Side-chain changes in an antibody Fv against a DUF2158 domain-containing protein

The target was a DUF2158 domain-containing protein from Dyadobacter sp. CECT 9275: MKVPNTFPRNYSNPEWCPIQIYRKGDTIVLKLNKYHVPLSPGAGNAMESEDHPILGKVILHFHPIANVVFVSLFGEVIRFNEDTCLN

The starting Fv, numbered sequentially along each chain, was: VH: QVQLQQSGAELAKPGASVNLSCKASGYTFTDYDIHWVKQRPGQGLEWIGYIWPKFDYPSYNQQFKDKATLTADKSSSTAYMQLSRLTYEDSSVYYCARSDIESDEYDGAMDVWGTGTTVTVSS VL: DVLMTQIPLSLPVSLGDQASISCRSSQNLDDDDDYSSLEWYLQKPGQSPKLLIYKVSNRFSGVPDRFSGSGSGTDFTLKISRVEAEDLGVYYCFQTLRDKLTFGSGTKLEIK

Folding the sequences together gives this model.
């Protein structure tokens, strides 16, 4: 499994609220808007949530070297581009 | 048996385009990237880019982003590279190679390579 | 872009000699440990490249223990303790630093 080990990491998409992935203790947490959703290892290079009352099940698909993450949310797969630290 | 089968030699004229294929067998196609590598006669290796077949997401060496277009067809387990606006500088052997993106095996190194496709651009 | 410089470009040896090949990166690969790697490939005459070493120092399956990789930061080395005829060819280092992927210039190992 090739999941980032350096946190926090920030990702954006022009049509969605930005997301952040951060470490809280031994847990990786997704921040989407006001929601903070714990993630656990999924299949392959994925991290996934339990069913969230508002967001449902969220799955993040990481790539070992790309500056993107694909997020399964509300029955869609959305590409988020990693924000470089250069703004 | 894990195998990357590349399409046959191409002869093309300057200004044309060619499509190269790399058919994977013996493993789960969407678990691996397919990289493309150029080698001019008597020269070293140049990395062109990769395709992430699961999401049809390509990434390119900046030098090749206006030359190469990478795609994948999950139903046939085949990666493709189109080379456009060919010049004599594009005459080369082109390799495909896989790297694991779903586990830590070999840390994503290119563990299996195709045998290469020779492209010759000639008047 | 990351520039990978290999030294020497050509390395003539006698069979049984020790060989040492250097690879230098223009950027420090320790800067992003999540998305960095350094690998060595061998291309024998008329063949496709083949993986020798991954993640700096790990031998790929079937690679003899006379091959060893080492290094960190910007400087990496491949050593062959006793060169055999089957080792002849061109050696390439390959680096990954996030979405930046680059082959070194190559080192041809050949008989004196």
């Amino acid at each position: 499994m090739k999941v980032p080990n350096t946190f926090p990491r920030n990702y954006s998409n022009p049509e969605w609220c930005p997301i952040q992935i951060y470490r809280k203790g031994d847990t990786i947490v997704l921040k989407l808007n006001k929601y903070h959703v714990p993630l656990s290892p999924g299949a392959g290079n994925a991290m996934e949530s339990e069913d969230h009352p508002i967001l449902g099940k969220v799955i993040l698909h990481f790539h070992p070297i790309a500056n993107v993450v694909f997020v399964s949310l509300f029955g869609e797969v959305i590409r988020f581009n990693e924000d470089t630290c250069l703004n | 048996q894990v195998q990357l089968q590349q399409s046959g030699a191409e002869l093309a004229k300057p200004g044309a385009s060619v499509n190269l294929s790399c058919k994977a067998s013996g493993y789960t196609f969407t678990d691996y990237d397919i990289h493309w590598v150029k080698q001019r006669p008597g020269q070293g290796l140049e990395w062109i880019g990769y395709i992430w077949p699961k999401f049809d997401y390509p990434s390119y060496n900046q030098q090749f982003k206006d030359k190469a277009t990478l795609t994948a067809d999950k139903s046939s387990s085949t990666a493709y590279m189109q080379l456009s606006r060919l010049t004599y500088e594009d005459s080369s052997v082109y390799y495909c190679a896989r790297s694991d993106i779903e586990s830590d095996e070999y840390d994503g190194a290119m563990d299996v390579w195709g045998t290469g496709t020779t492209v010759t651009v000639s008047s | 872009d990351v520039l990978m410089t290999q030294i020497p470009l050509s390395l003539p040896v006698s069979l049984g000699d020790q060989a040492s090949i250097s690879c230098r990166s223009s950027q420090n690969l320790d800067d992003d440990d999540d998305y960095s790697s350094l690998e060595w490939y061998l291309q024998k005459p008329g063949q496709s490249p083949k993986l020798l070493i991954y993640k700096v120092s790990n031998r790929f399956s079937g690679v003899p223990d006379r091959f060893s990789g080492s290094g960190s930061g910007t400087d990496f080395t491949l050593k062959i303790s006793r060169v055999e005829a089957e080792d002849l060819g061109v050696y390439y280092c390959f680096q990954t630093l996030r979405d930046k992927l680059t082959f070194g210039s190559g080192t041809k190992l050949e008989i004196k």

All structures and outcomes described here were computed predictions, not laboratory measurements.

The first variant, VL S37Y in CDR-L1, was predicted to be severely impaired in binding. Ser37 had made no consistent contact with the target, and with tyrosine the complex could not be modelled reliably. The ring may have been too large for the site, although no lost contact explained the result.

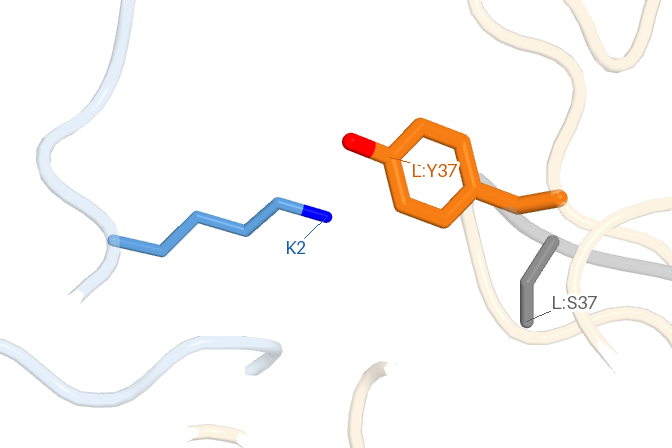
VL S37Y near target Lys2, with the old side chain in gray, the new one in orange and the target in blue. In every panel, a dashed line is a polar contact in that particular model; the description keeps to bonds found in a majority of the models.

Under VH Y50G in CDR-H2, predicted affinity moved upward, and this variant became the running best. Tyr50 had rested against target His63 and Ile65, whereas glycine held no contact. Some other packing on those residues was also lost, but VH Trp52 gained target His61, VH Tyr57 gained Ala66, and VL Tyr35 gained Lys2. Removing the ring perhaps let neighbouring aromatics settle more favorably.

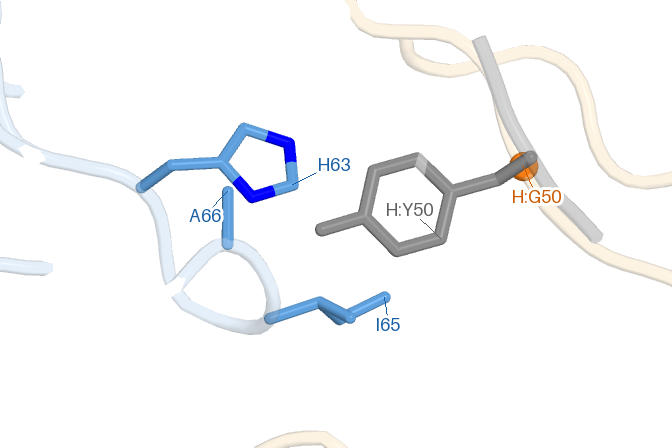
VH Y50G with target His63, Ile65 and Ala66.

The variant combining VH W52L in CDR-H2 with VL Y35W in CDR-L1 was predicted to perform far worse than the running best. Trp52 had covered target His61, Phe62, His63 and Phe70, while Tyr35 had touched Lys2 and Pro64 and hydrogen-bonded to the Lys2 backbone. No dependable binding mode emerged, and this variant alone could not separate the two mutations.

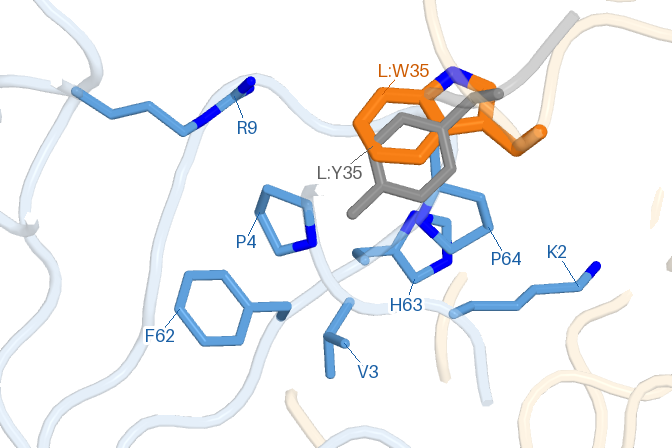
VL Y35W, laid onto the earlier design's pose, with target Lys2, Pro4, His63 and Pro64.

With VH Y57P in place, predicted binding fell steeply. This CDR-H2 tyrosine had lain across target Ala66, Val68, Phe70 and Arg79. Proline removes that broad surface and restricts the backbone, and either effect might explain why the Fv could no longer be placed with confidence.

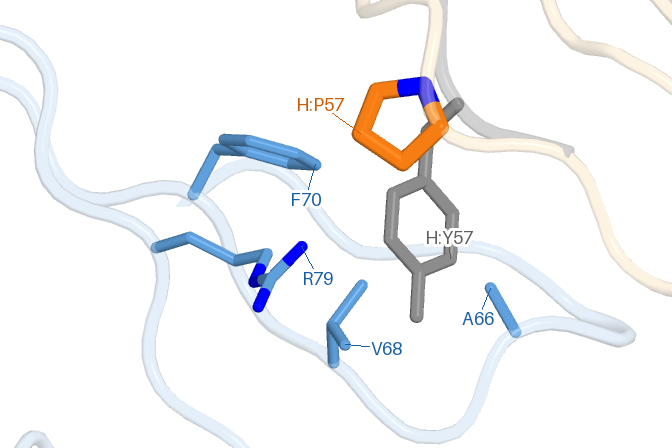
VH Y57P, laid onto the earlier design's pose, with target Ala66, Val68, Phe70 and Arg79.

Once VH D33Y in CDR-H1 and VH I101L in CDR-H3 were in the sequence, expected affinity was much lower. Asp33 had packed against target His63 and hydrogen-bonded to it, and Ile101 had touched Pro64. The new complex was too uncertain to interpret. Replacing a compact carboxylate beside the histidine was a plausible cause, but neither mutation was isolated here.

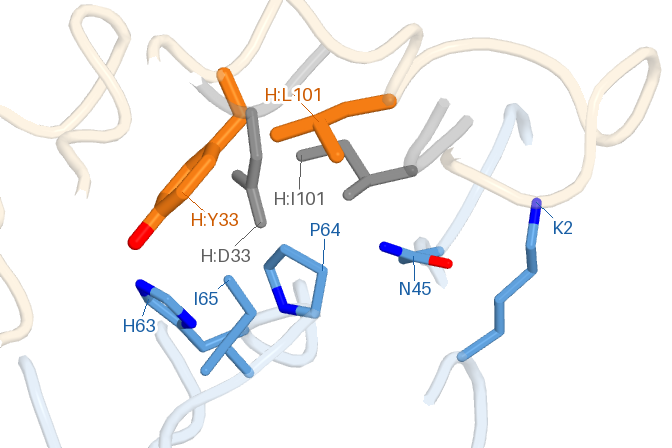
VH D33Y and I101L with target Lys2, Asn45, His63, Pro64 and Ile65.

Taken on its own, VL D34Q in CDR-L1 appeared binding-neutral in the prediction and was not retained. Asp34 had formed a salt bridge with target Arg9, hydrogen bonds with Asn5 and Thr6, and packing with Pro4 and Asn5. Glutamine only grazed this region. New hydrogen bonds from other binder residues to target Met1, Lys2 and Val3 may have compensated.

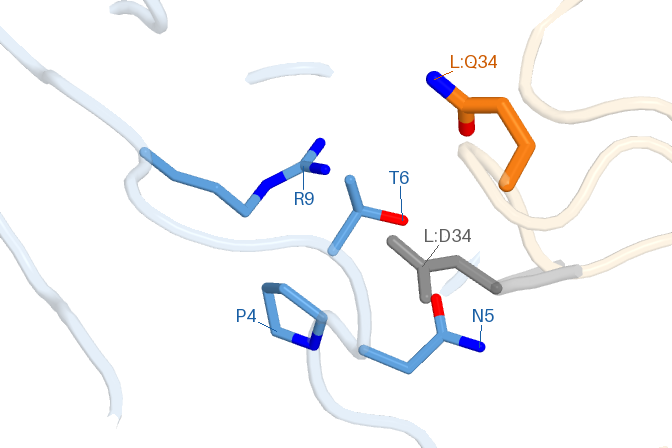
VL D34Q with target Pro4, Asn5, Thr6 and Arg9.

In terms of predicted binding, the VH S59Q variant was impaired. Ser59, in CDR-H2, had only brushed target Ile65 and Ala66. The longer glutamine packed against Ala66, but VL Asp99 lost its packing with target Ile65, suggesting that the added reach disturbed the adjacent fit.

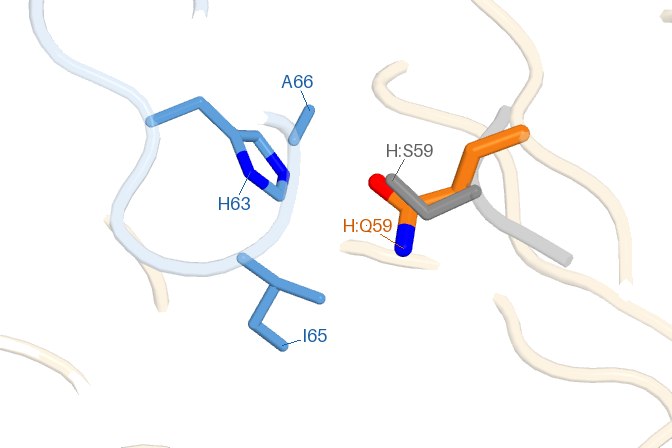
VH S59Q with target His63, Ile65 and Ala66.

Under VH Y57F, computed affinity moved sharply downward. Phenylalanine kept the contacts with target Ala66, Val68, Phe70 and Arg79, and the only loss was the packing of VL Asp99 against target Ile65. The contacts did not account for so large a drop, although the result implied that the tyrosine hydroxyl, absent from proline too, mattered.

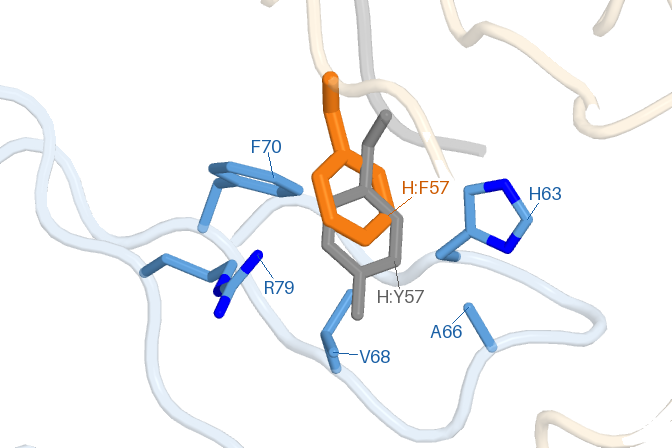
VH Y57F with target Ala66, Val68, Phe70 and Arg79.

Against the target, the VH D33S variant was modelled as performing far worse than the running best, and its orientation was uncertain. Serine is shorter than aspartate and uncharged, so it probably could not sustain the hydrogen bond to target His63. Loss of the same carboxylate could also explain the earlier variant containing D33Y.

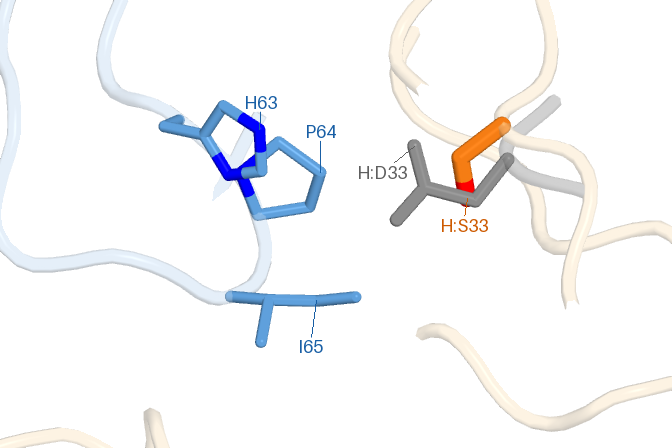
VH D33S with target His63, Pro64 and Ile65.

With VH F55L in CDR-H2, predicted binding fell markedly. Phe55 had sat against His61, Phe70 and Val77 on the target's strands, and the leucine variant yielded no trustworthy complex. Hydrophobicity alone seemed insufficient on this partly aromatic surface, which may require a flat ring.

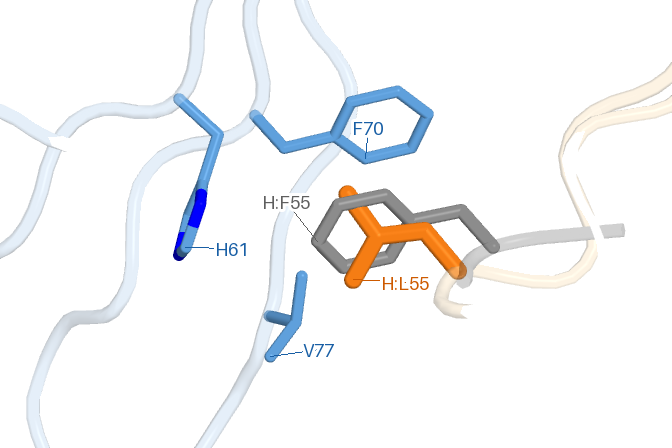
VH F55L with target His61, Phe70 and Val77.

Once VH E102I was introduced into CDR-H3, expected affinity was higher, and the mutation joined Y50G in the running best. Glu102 had touched target Gly44. Isoleucine reached Asn45 as well, and VH Ile101 regained contact with target His63. A branched nonpolar side chain probably suited this loop better than a carboxylate with no charged partner on the target.

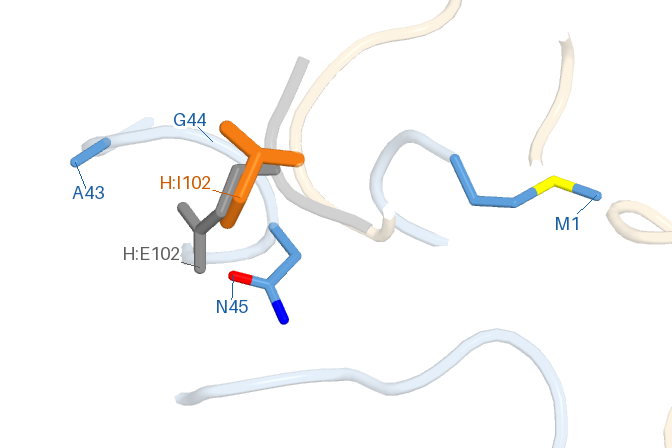
VH E102I with target Met1, Ala43, Gly44 and Asn45.

By itself, VL Y35W appeared neutral for predicted binding and was not kept. Tyr35 had contacted target Pro4 and Pro64 in the running best, whereas tryptophan lay along Lys2, Val3 and Pro4 and hydrogen-bonded to the Val3 backbone. Nearby contacts were both gained and lost. This tolerance pointed to VH W52L as the likely liability in the earlier pair, although the background now included E102I.

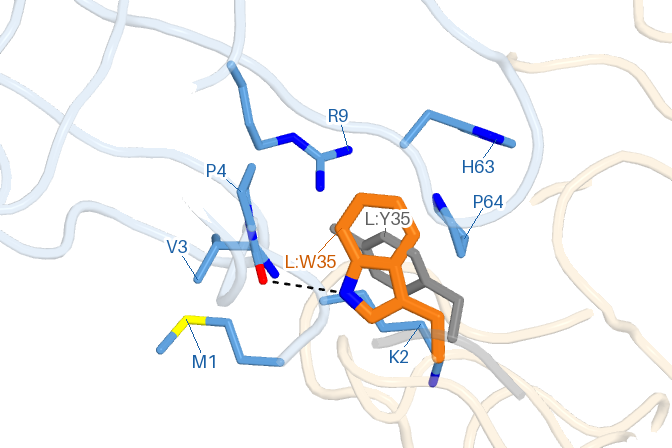
VL Y35W with target Lys2, Val3, Pro4 and Pro64.

Modelled binding was impaired in the VH S103P variant. Ser103, in CDR-H3, had shared a main-chain hydrogen bond with target Met1. Proline, which lacks an amide hydrogen, instead packed against Met1 and Asn45, while VH Ile102 lost target Gly44 and VH Asp104 lost its packing with Lys2. Gains elsewhere apparently did not offset this disturbance of the loop.

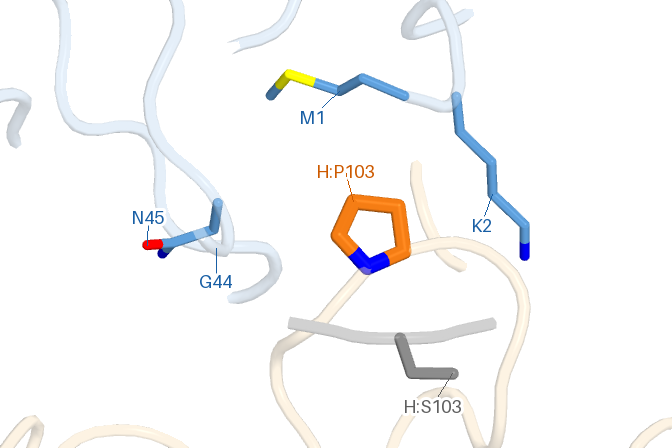
VH S103P, with the old binder laid onto the new pose, near target Met1, Lys2, Gly44 and Asn45.

Under VH F55M, predicted affinity dropped a long way. Methionine still touched target His61 and Phe70 but no longer reached Val77. As with leucine, a nonaromatic side chain seemed unable to reproduce the fit of the rigid phenyl ring.

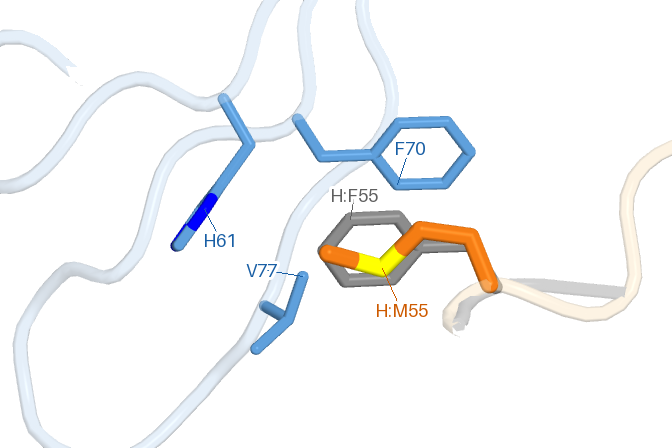
VH F55M with target His61, Phe70 and Val77.

The VH F55V variant was computed to perform far worse than the running best, and no reliable arrangement of the complex was found. Valine was presumably too small to span target His61, Phe70 and Val77, consistent with the aromatic preference suggested by leucine and methionine.

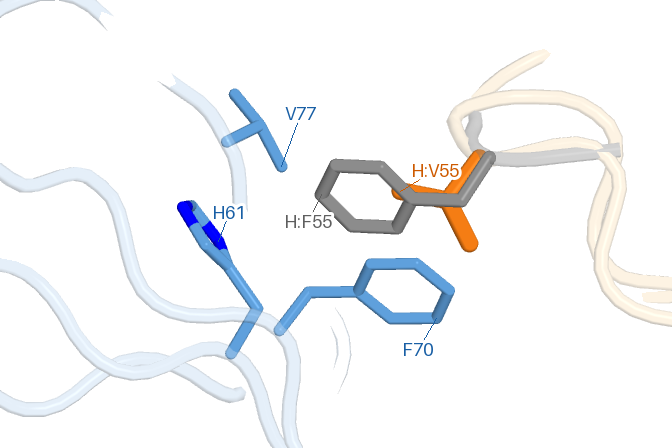
VH F55V, laid onto the earlier design's pose, with target His61, Phe70 and Val77.

With VH D100A in CDR-H3, predicted binding fell. Neither Asp100 in the running best nor its replacement made a lasting target contact. However, VH Asp104 lost its packing with target Lys2, and VL Arg98 and Asp99 lost hydrogen bonds to target Asn67, suggesting an indirect effect through loop shape.

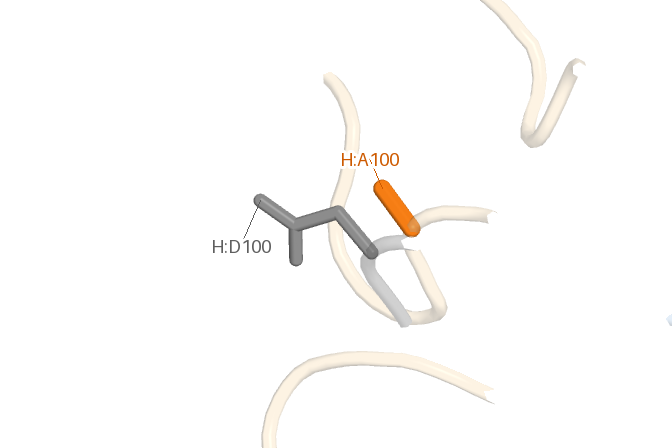
VH D100A, with no target residue close enough to be drawn.

Once VH D100W was in the sequence, expected affinity was lower. Tryptophan did not engage the target either, so the contacts offered no explanation. Since both a small and a large replacement fared worse, the aspartate may have helped to organize CDR-H3.

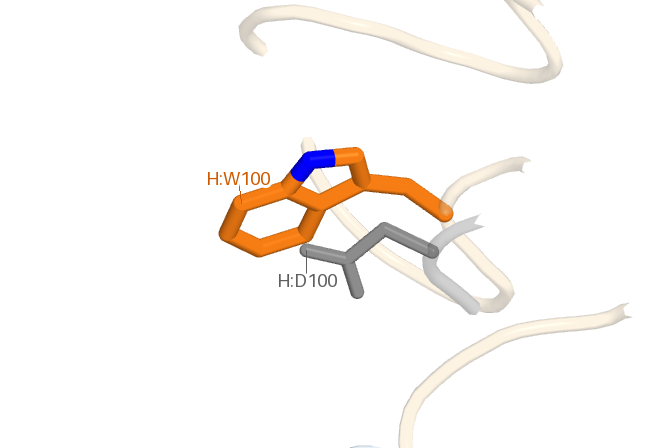
VH D100W, with no target residue near enough to be shown.

Taken together, VH I101L and G108Y in CDR-H3 appeared to favor binding in the prediction, and both entered the running best. Leu101 kept the contacts of isoleucine with target His63 and Pro64. Gly108 had made no stable contact, whereas Tyr108 packed against target Pro64 and Ile65, and the VH framework residue Trp47 now met Ile65 too, although some VL packing was lost. The ring plausibly filled space beside this nonpolar patch, but neither mutation was tested alone, so the gain belonged to the pair.

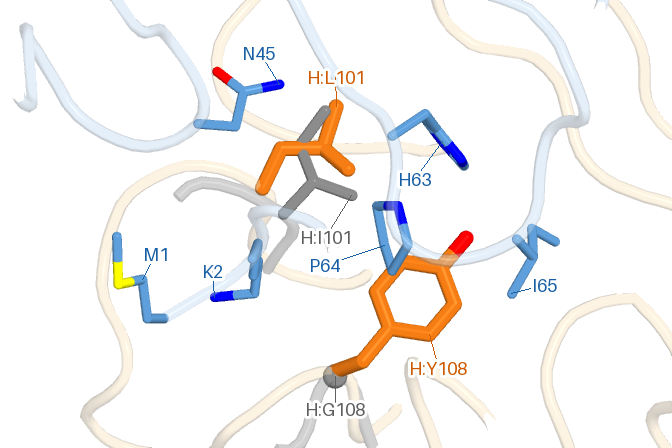
VH I101L and G108Y with target Lys2, Asn45, His63, Pro64 and Ile65.

The best design overall carried VH Y50G, I101L, E102I and G108Y with an unchanged VL. Its interface was modelled with confidence, and it was predicted to bind far better than the starting Fv: VH: QVQLQQSGAELAKPGASVNLSCKASGYTFTDYDIHWVKQRPGQGLEWIGGIWPKFDYPSYNQQFKDKATLTADKSSSTAYMQLSRLTYEDSSVYYCARSDLISDEYDYAMDVWGTGTTVTVSS VL: DVLMTQIPLSLPVSLGDQASISCRSSQNLDDDDDYSSLEWYLQKPGQSPKLLIYKVSNRFSGVPDRFSGSGSGTDFTLKISRVEAEDLGVYYCFQTLRDKLTFGSGTKLEIK

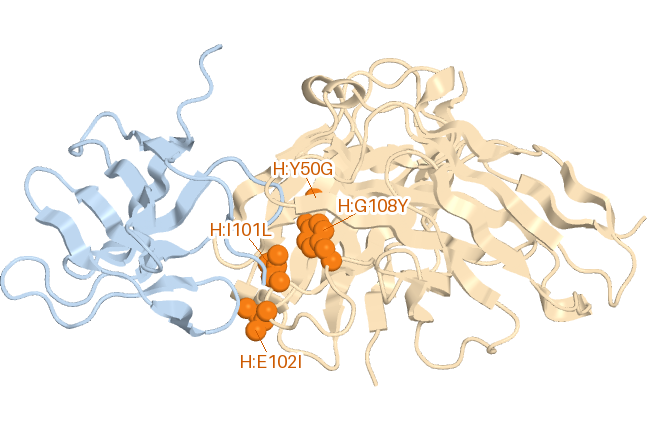
The final complex, with the target in pale blue, the binder in pale orange and side chains that differ from the start as orange spheres.

Overall, the predictions favored an aromatic CDR-H2 against the target surface around His61, Val68, Phe70 and Val77, with phenylalanine at VH 55, tyrosine at VH 57 and probably tryptophan at VH 52. At the target loop from His63 to Ile65, they favored VH Asp33 as the histidine's hydrogen-bond partner, glycine over tyrosine at VH 50, and VH Leu101 with Tyr108 for nonpolar packing. Isoleucine was preferred to glutamate at VH 102, beside target Gly44. Near the target's N-terminal segment, VL 34 accepted glutamine and VL 35 accepted tryptophan, though without benefit.

The predictions disfavored nonaromatic replacements at VH 55, loss of the hydroxyl at VH 57, proline at VH 57 or 103, and the larger side chains tried at VH 59 and VL 37. They also favored keeping VH Asp100, even though it made no steady contact with the target in the final design.